# Design review: a minibinder against a transferrin-binding protein B-type barrel

## The starting interface

The target was a transferrin-binding protein B C-lobe/N-lobe beta barrel domain-containing protein from Polaromonas sp., possibly a single domain of it.

Target sequence: MNIRQSTTKSLASIAIALTTLMLTACGGGDDAATTDAATTSGTGTPTTPSTAASLYGGTYTGNVSKSVGSFFGTNTYSGPMSVTIVRDVTGNYTVSGNWNVTRSDAFNSPISSTSDILTGTVSSAGAFSATGNINVRSMSGTVDAATGKITGTYTYAGAAGDFTGDFSATK

Starting minibinder, 81 residues: MEDDMKHTLKLAKQGKFNRSQIKTILKPILSYLRKYGREDEEVFKIASELYSAIEKNHNKSEISDKEINEKLEKVIEMLLN

This is the structural model for those sequences.
Amino acid sequence: MNIRQSTTKSLASIAIALTTLMLTACGGGDDAATTDAATTSGTGTPTTPSTAASLYGGTYTGNVSKSVGSFFGTNTYSGPMSVTIVRDVTGNYTVSGNWNVTRSDAFNSPISSTSDILTGTVSSAGAFSATGNINVRSMSGTVDAATGKITGTYTYAGAAGDFTGDFSATK
Amino acid sequence: MEDDMKHTLKLAKQGKFNRSQIKTILKPILSYLRKYGREDEEVFKIASELYSAIEKNHNKSEISDKEINEKLEKVIEMLLN
């Protein structure tokens, strides 16, 4: 099937997991290869929030590491993130996820670990935005539907003050 | 700063630091005390003497790793109080 749509013009009409039906034409025995499959078309059906067929939907993972100055030298904040984007029945994209960060001292000894719960949205044009509930002050960026990648920047509340960095995540 | 001091104190109580690491820790302490005019305090004397003892470190056994962690512990405790 295709992905159709929408050229990159931001349309969200591509159905990816489409199953179906091409019916009809089995006239010759040559076509054997069909498939099968039960892929359904999403047109007209209420969109379930968790379908991976939506333009930006899916679970994206990444790992981030940032070193910042601290009183006794550099602290490193690092760890995995995971965000899931789901299109709801009204067509809006919501983000949920987590970012698990360990802060380590300049000798690589762990000082603390925090698991933020991330929540946010993606616009129809792919603008990603999220916040965390403990230290992630903000995240913003772009979801590239053609590559399945989110890239952007974040602000994080470090122990010696907020800092910024870049992140990426792929599905 | 206080969070870093408490973490470092915990590790010093466990004897976790080698000579090079303690020298690295003492540099910002000494710089901080000089910056804020606290060079006449006992904590500065102890930290300076420890730094000097480590700088003369020729891998001799004049001061052990246990002793340097204990002296660092004392320095950090004095800074936190």

All structures and binding outcomes described here were computed, not measured.

The binder sat with its first two helices against the target's loop phenylalanines F71, F72 and F107. Binder M1, M5, T8, P28, I29 and Y32 gathered around F71 and F72, while F17, Q21 and T24 met F107, and I25 bridged the two patches. Helix 1 also supplied polar contacts: D3 and D4 formed salt bridges with target R103, and H7 hydrogen-bonded to target D105. Each round edited the incumbent, the best design up to that point.

## Helix 2 and the aromatic loops

Round 1 combined P28S and I29V, at binder positions that both rested on target F71 and F72. The predicted result was probably a worse binder. S28 kept only F72, V29 hardly reached either ring, and binder D4 no longer lay against F71. The edits may have left the rings less well covered.

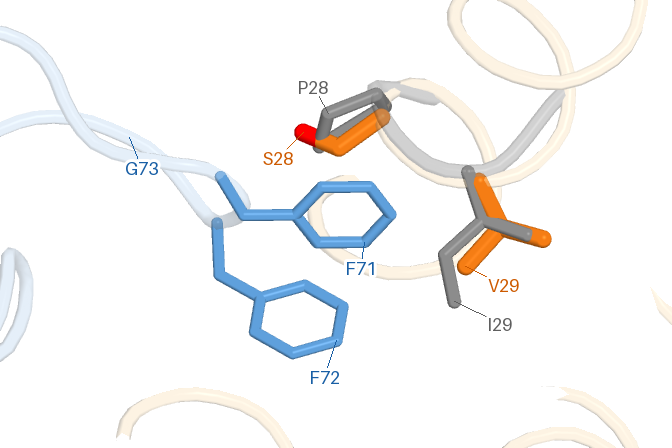
P28S and I29V beside target F71, F72 and G73, with old side chains in gray, new ones in orange and target residues in blue. These views use one predicted model apiece and draw its polar contacts as dashes; the description keeps to bonds found in a majority of the models.

Round 2 made P28S alone, again removing the proline from target F71 and F72. The edit was predicted to destabilize the complex. Serine touched only F72, so losing F71 plausibly carried a cost even with I29 intact.

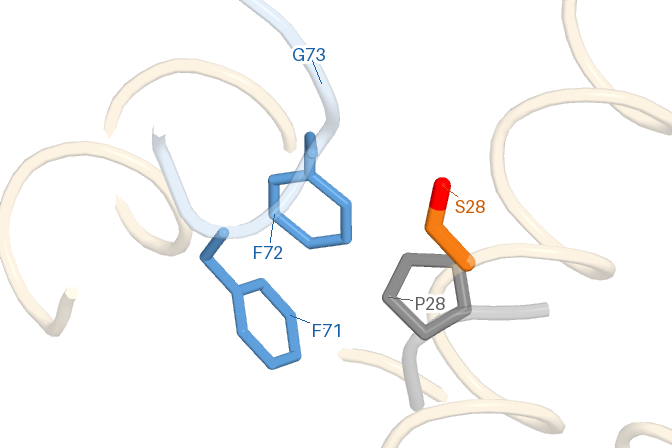
P28S with target F71, F72 and G73.

Round 3 tried T24I, where the threonine leaned on target F107. In the prediction it seemed not to matter for binding, and the starting design stayed. Isoleucine also met F107, while binder D4 lost its hydrogen bond to target S70.

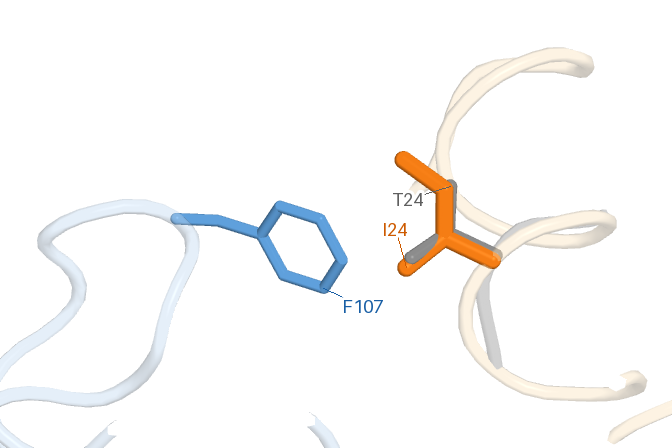
T24I beside target F107.

## Helix 1 and the polar strand residues

Round 4 introduced D4E. The aspartate had hydrogen-bonded to target S70 and the F71 backbone, touched F71 and F72, and paired with R103. With this edit, predicted binding improved, and the variant became the incumbent. E4 kept those hydrogen bonds and the F72 contact and added a hydrogen bond to target N75, but gave up the salt bridge and the packing against F71. Binder H7 gained target S109, and binder T8 left F72. Glutamate's extra methylene probably helped by bringing the carboxylate within reach of N75.

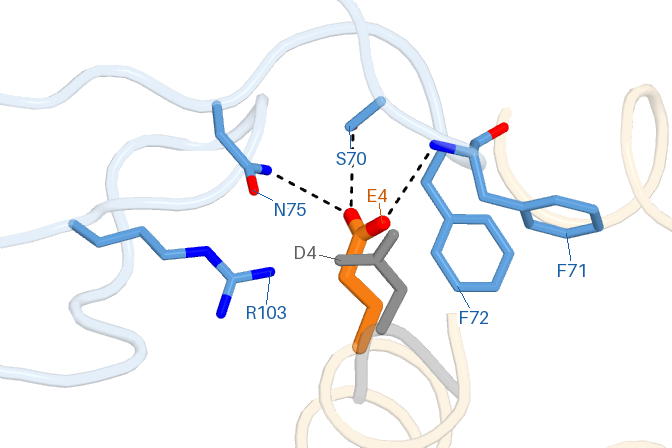
D4E among target S70, F71, F72, N75 and R103.

Round 5 made E4M, replacing the residue bonded to target S70, N75 and the F71 backbone. The edit was notable because it severely impaired modelled binding. The binder could no longer be placed reliably. Methionine has comparable reach but no carboxylate, which suggested that length alone was insufficient at this polar site.

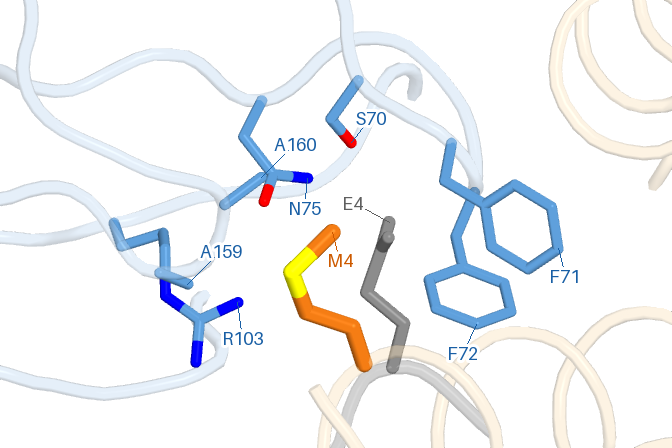
E4M with nearby target residues, including S70, F71, N75 and R103.

## The edge of the F107 patch

Round 6 repeated T24I, changing the threonine against target F107 with E4 now present. Predicted affinity was seemingly the same as the incumbent's, and the edit was not kept. Isoleucine again preserved the contact, so extra hydrophobic surface here appeared to offer little in either background.

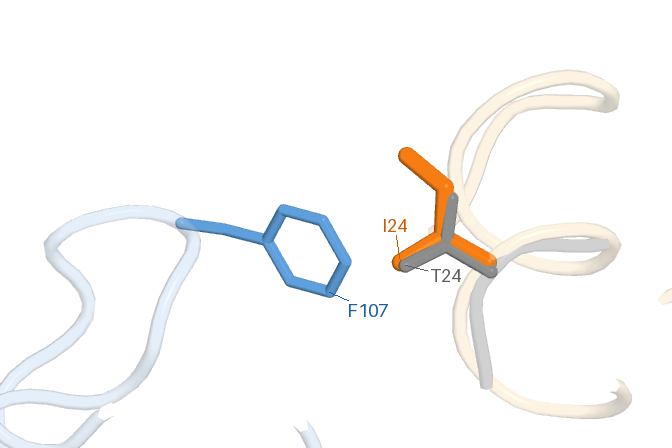
T24I and target F107.

## Around F71 and F72, and across to F107

Round 7 paired E4W with Y32F. E4 had bonded to target S70, N75 and the F71 backbone, and Y32 had lain against F71. The prediction pointed to a much worse binder, with no dependable pose. A bulky indole seemed a poor substitute for the carboxylate, although the loss of the tyrosine hydroxyl was not tested separately.

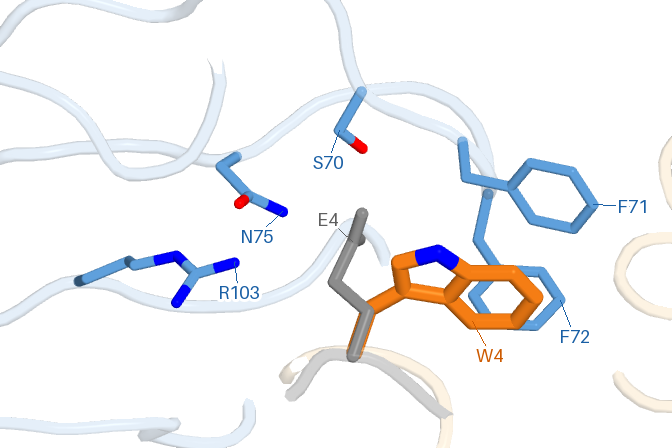
E4W overlaid on the incumbent's pose, near target S70, F71, F72, N75 and R103.

Round 8 brought M5L and H7R into helix 1. M5 had covered target F71 and F72, while H7 had hydrogen-bonded to D105 and touched S109 and I111. The computed outcome was a strongly destabilized complex, too uncertain in its geometry to read contacts from. Branched leucine may have fitted the rings poorly, or arginine may have been too long for the histidine's site despite the nearby acid.

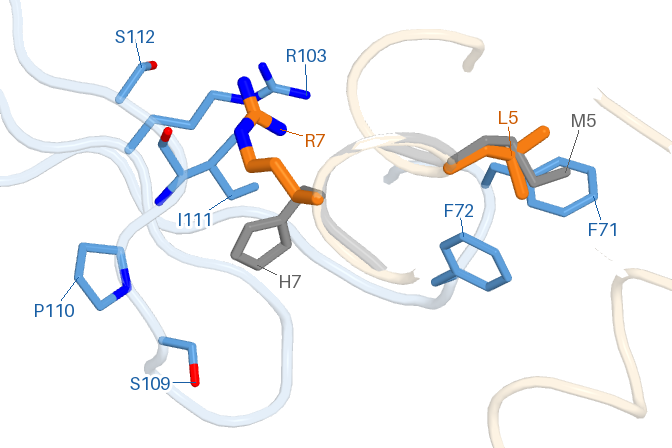
M5L and H7R overlaid on the incumbent's pose, with target residues including F71, F72, S109 and I111.

Round 9 joined M1I to E4S. M1 had touched target F71, beside E4's bonds to S70, N75 and the F71 backbone. The pair seemed to hurt predicted binding badly, and no trustworthy placement emerged. Serine was probably too short to replace glutamate, and it lacked the charge, but M1I may have contributed.

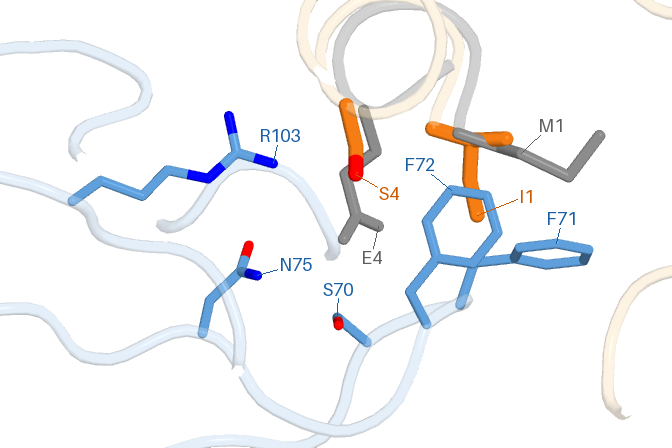
M1I and E4S overlaid on the incumbent's pose, near target S70, F71, F72, N75 and R103.

Round 10 combined the reversion E4D with F17L. E4 had reached target S70 and N75, and F17, in a binder loop, had rested on target F107. When both edits entered the incumbent, modelled binding weakened. D4 regained the R103 salt bridge but lost N75, binder T8 returned to F72, and L17 still met F107. This agreed with the preference for glutamate in round 4, leaving the effect of leucine unresolved.

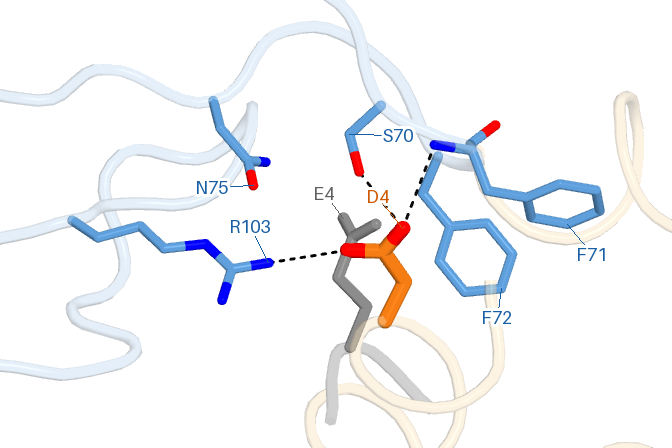
E4D among target S70, F71, F72, N75 and R103.

Round 11 made M5F and Y32N. M5 had contacted target F71 and F72 from helix 1, and Y32 had contacted F71 from helix 2. The pair was notable because it improved predicted binding, and both edits were carried forward. F5 and N32 kept the same partners, so the contacts did not explain the gain. Aromatic packing by F5 or reduced crowding at position 32 could have helped, but neither edit was isolated.

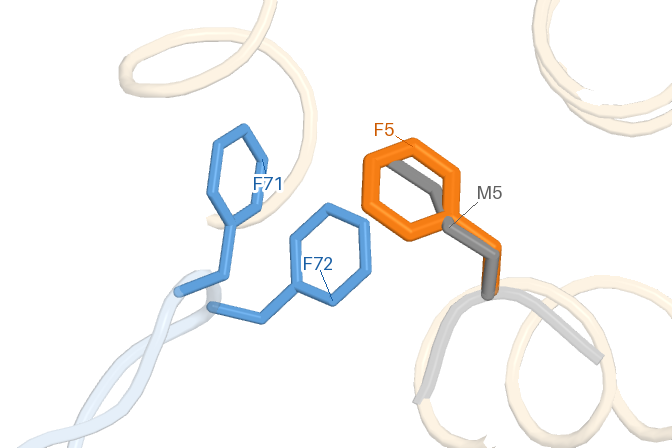
M5F beside target F71 and F72.

Round 12 tried F5I and F17Q, replacing one binder ring against target F71 and F72 and another against F107. Computed affinity appeared far lower than the incumbent's, and the binding arrangement was uncertain. Removing aromatic surface from both patches at once was a plausible cause, though the share of each edit remained unknown.

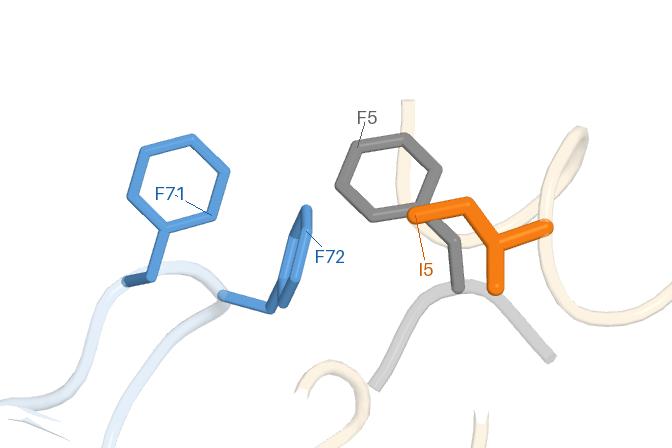
F5I beside target F71 and F72.

## The backbone and rings of the F71 loop

Round 13 combined P28S and I29T, where proline and isoleucine had both sat against target F71 and F72. The predicted result was probably a better binder, and it became the incumbent. The pose shifted: S28 hydrogen-bonded to the backbone of target F71 and G73 while touching F72, and T29 kept F71. Binder E4 gained a bond to the F72 backbone and a salt bridge with R103, and T8 recovered F72.

The shift may have let serine, which unlike proline can donate hydrogen bonds, make up for lost packing. P28S had fared worse in rounds 1 and 2, so any benefit from it likely depended on T29, the edits retained since, or both.

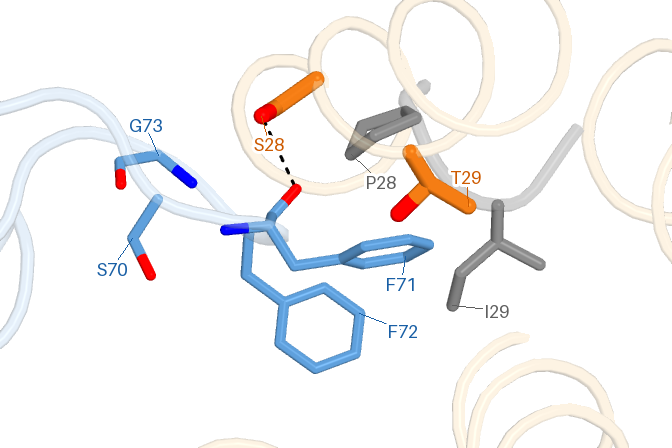
P28S and I29T with target S70, F71, F72 and G73.

Round 14 made E4G, removing a side chain that now engaged target S70, N75, F72 and R103. The edit was predicted to destabilize the complex greatly, leaving no credible pose. Loss of that polar network was the likely reason, and glycine may also have loosened helix 1.

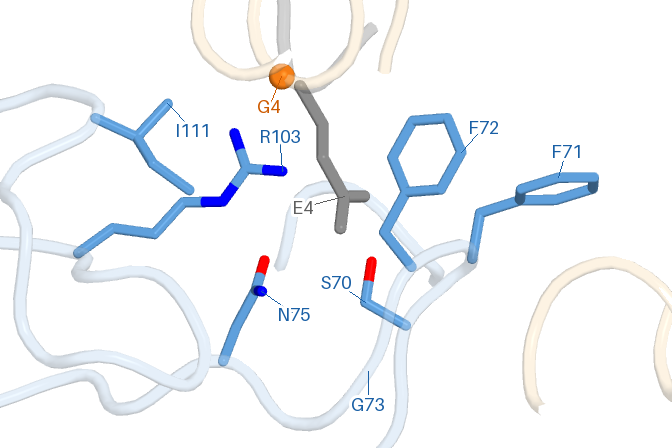
E4G overlaid on the incumbent's pose, with target residues including S70, F72, N75 and R103.

Round 15 paired L33T in helix 2 with I76Y in helix 4. L33 had rested on target F71, and I76 on F72. In the model, the edits seemed to hurt binding severely. T33 only grazed F71, while Y76 still met F72. Binder E4 and S28 lost their bonds to the F72 and F71 backbone, respectively, and binder L79 left F72. A smaller polar residue on one side and a larger ring on the other may together have unseated the target loop.

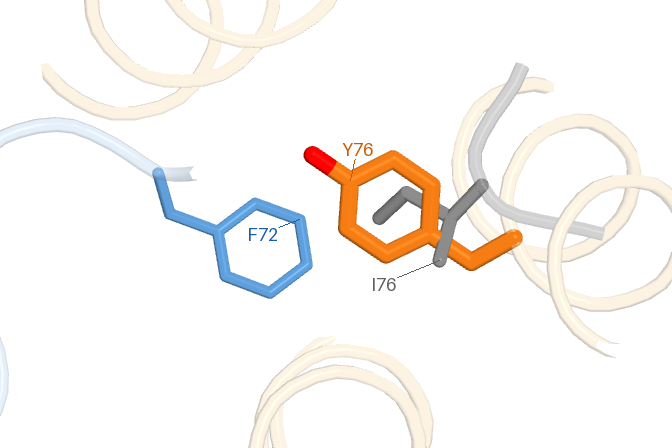
I76Y beside target F72.

## The whole interface

The best design came from round 13 and carried D4E, M5F, P28S, I29T and Y32N. It was predicted to bind far better than the start, with a confidently modelled interface.

Final sequence: MEDEFKHTLKLAKQGKFNRSQIKTILKSTLSNLRKYGREDEEVFKIASELYSAIEKNHNKSEISDKEINEKLEKVIEMLLN

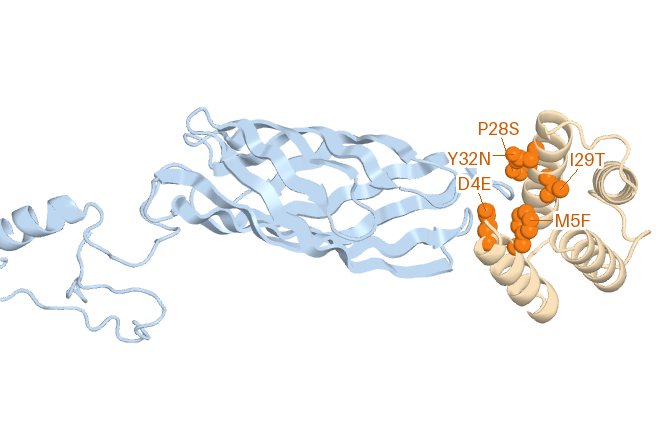
The final complex, with the target in pale blue, the binder in pale orange and side chains that differ from the start as orange spheres.

The predictions favored a binder that surrounded target F71 and F72 with hydrophobic side chains (M1, F5, I25, L33, I76 and L79) and hydrogen-bonded to the adjoining backbone through small polar ones (S28 and N32). F5 with N32, and S28 with T29, were supported only as pairs. The clearest preference was glutamate at binder position 4, long enough to reach target N75 as well as S70 and R103. Binder D3 also paired with R103, and H7 bonded to target D105. Binder F17, Q21, T24 and I25 covered target F107, with position 24 accepting isoleucine about equally well.

The predictions argued against shortening or neutralizing E4, and against introducing S28 alone into the starting design. They also disfavored M5L with H7R, F5I with F17Q, and L33T with I76Y, without showing which member of each pair was responsible.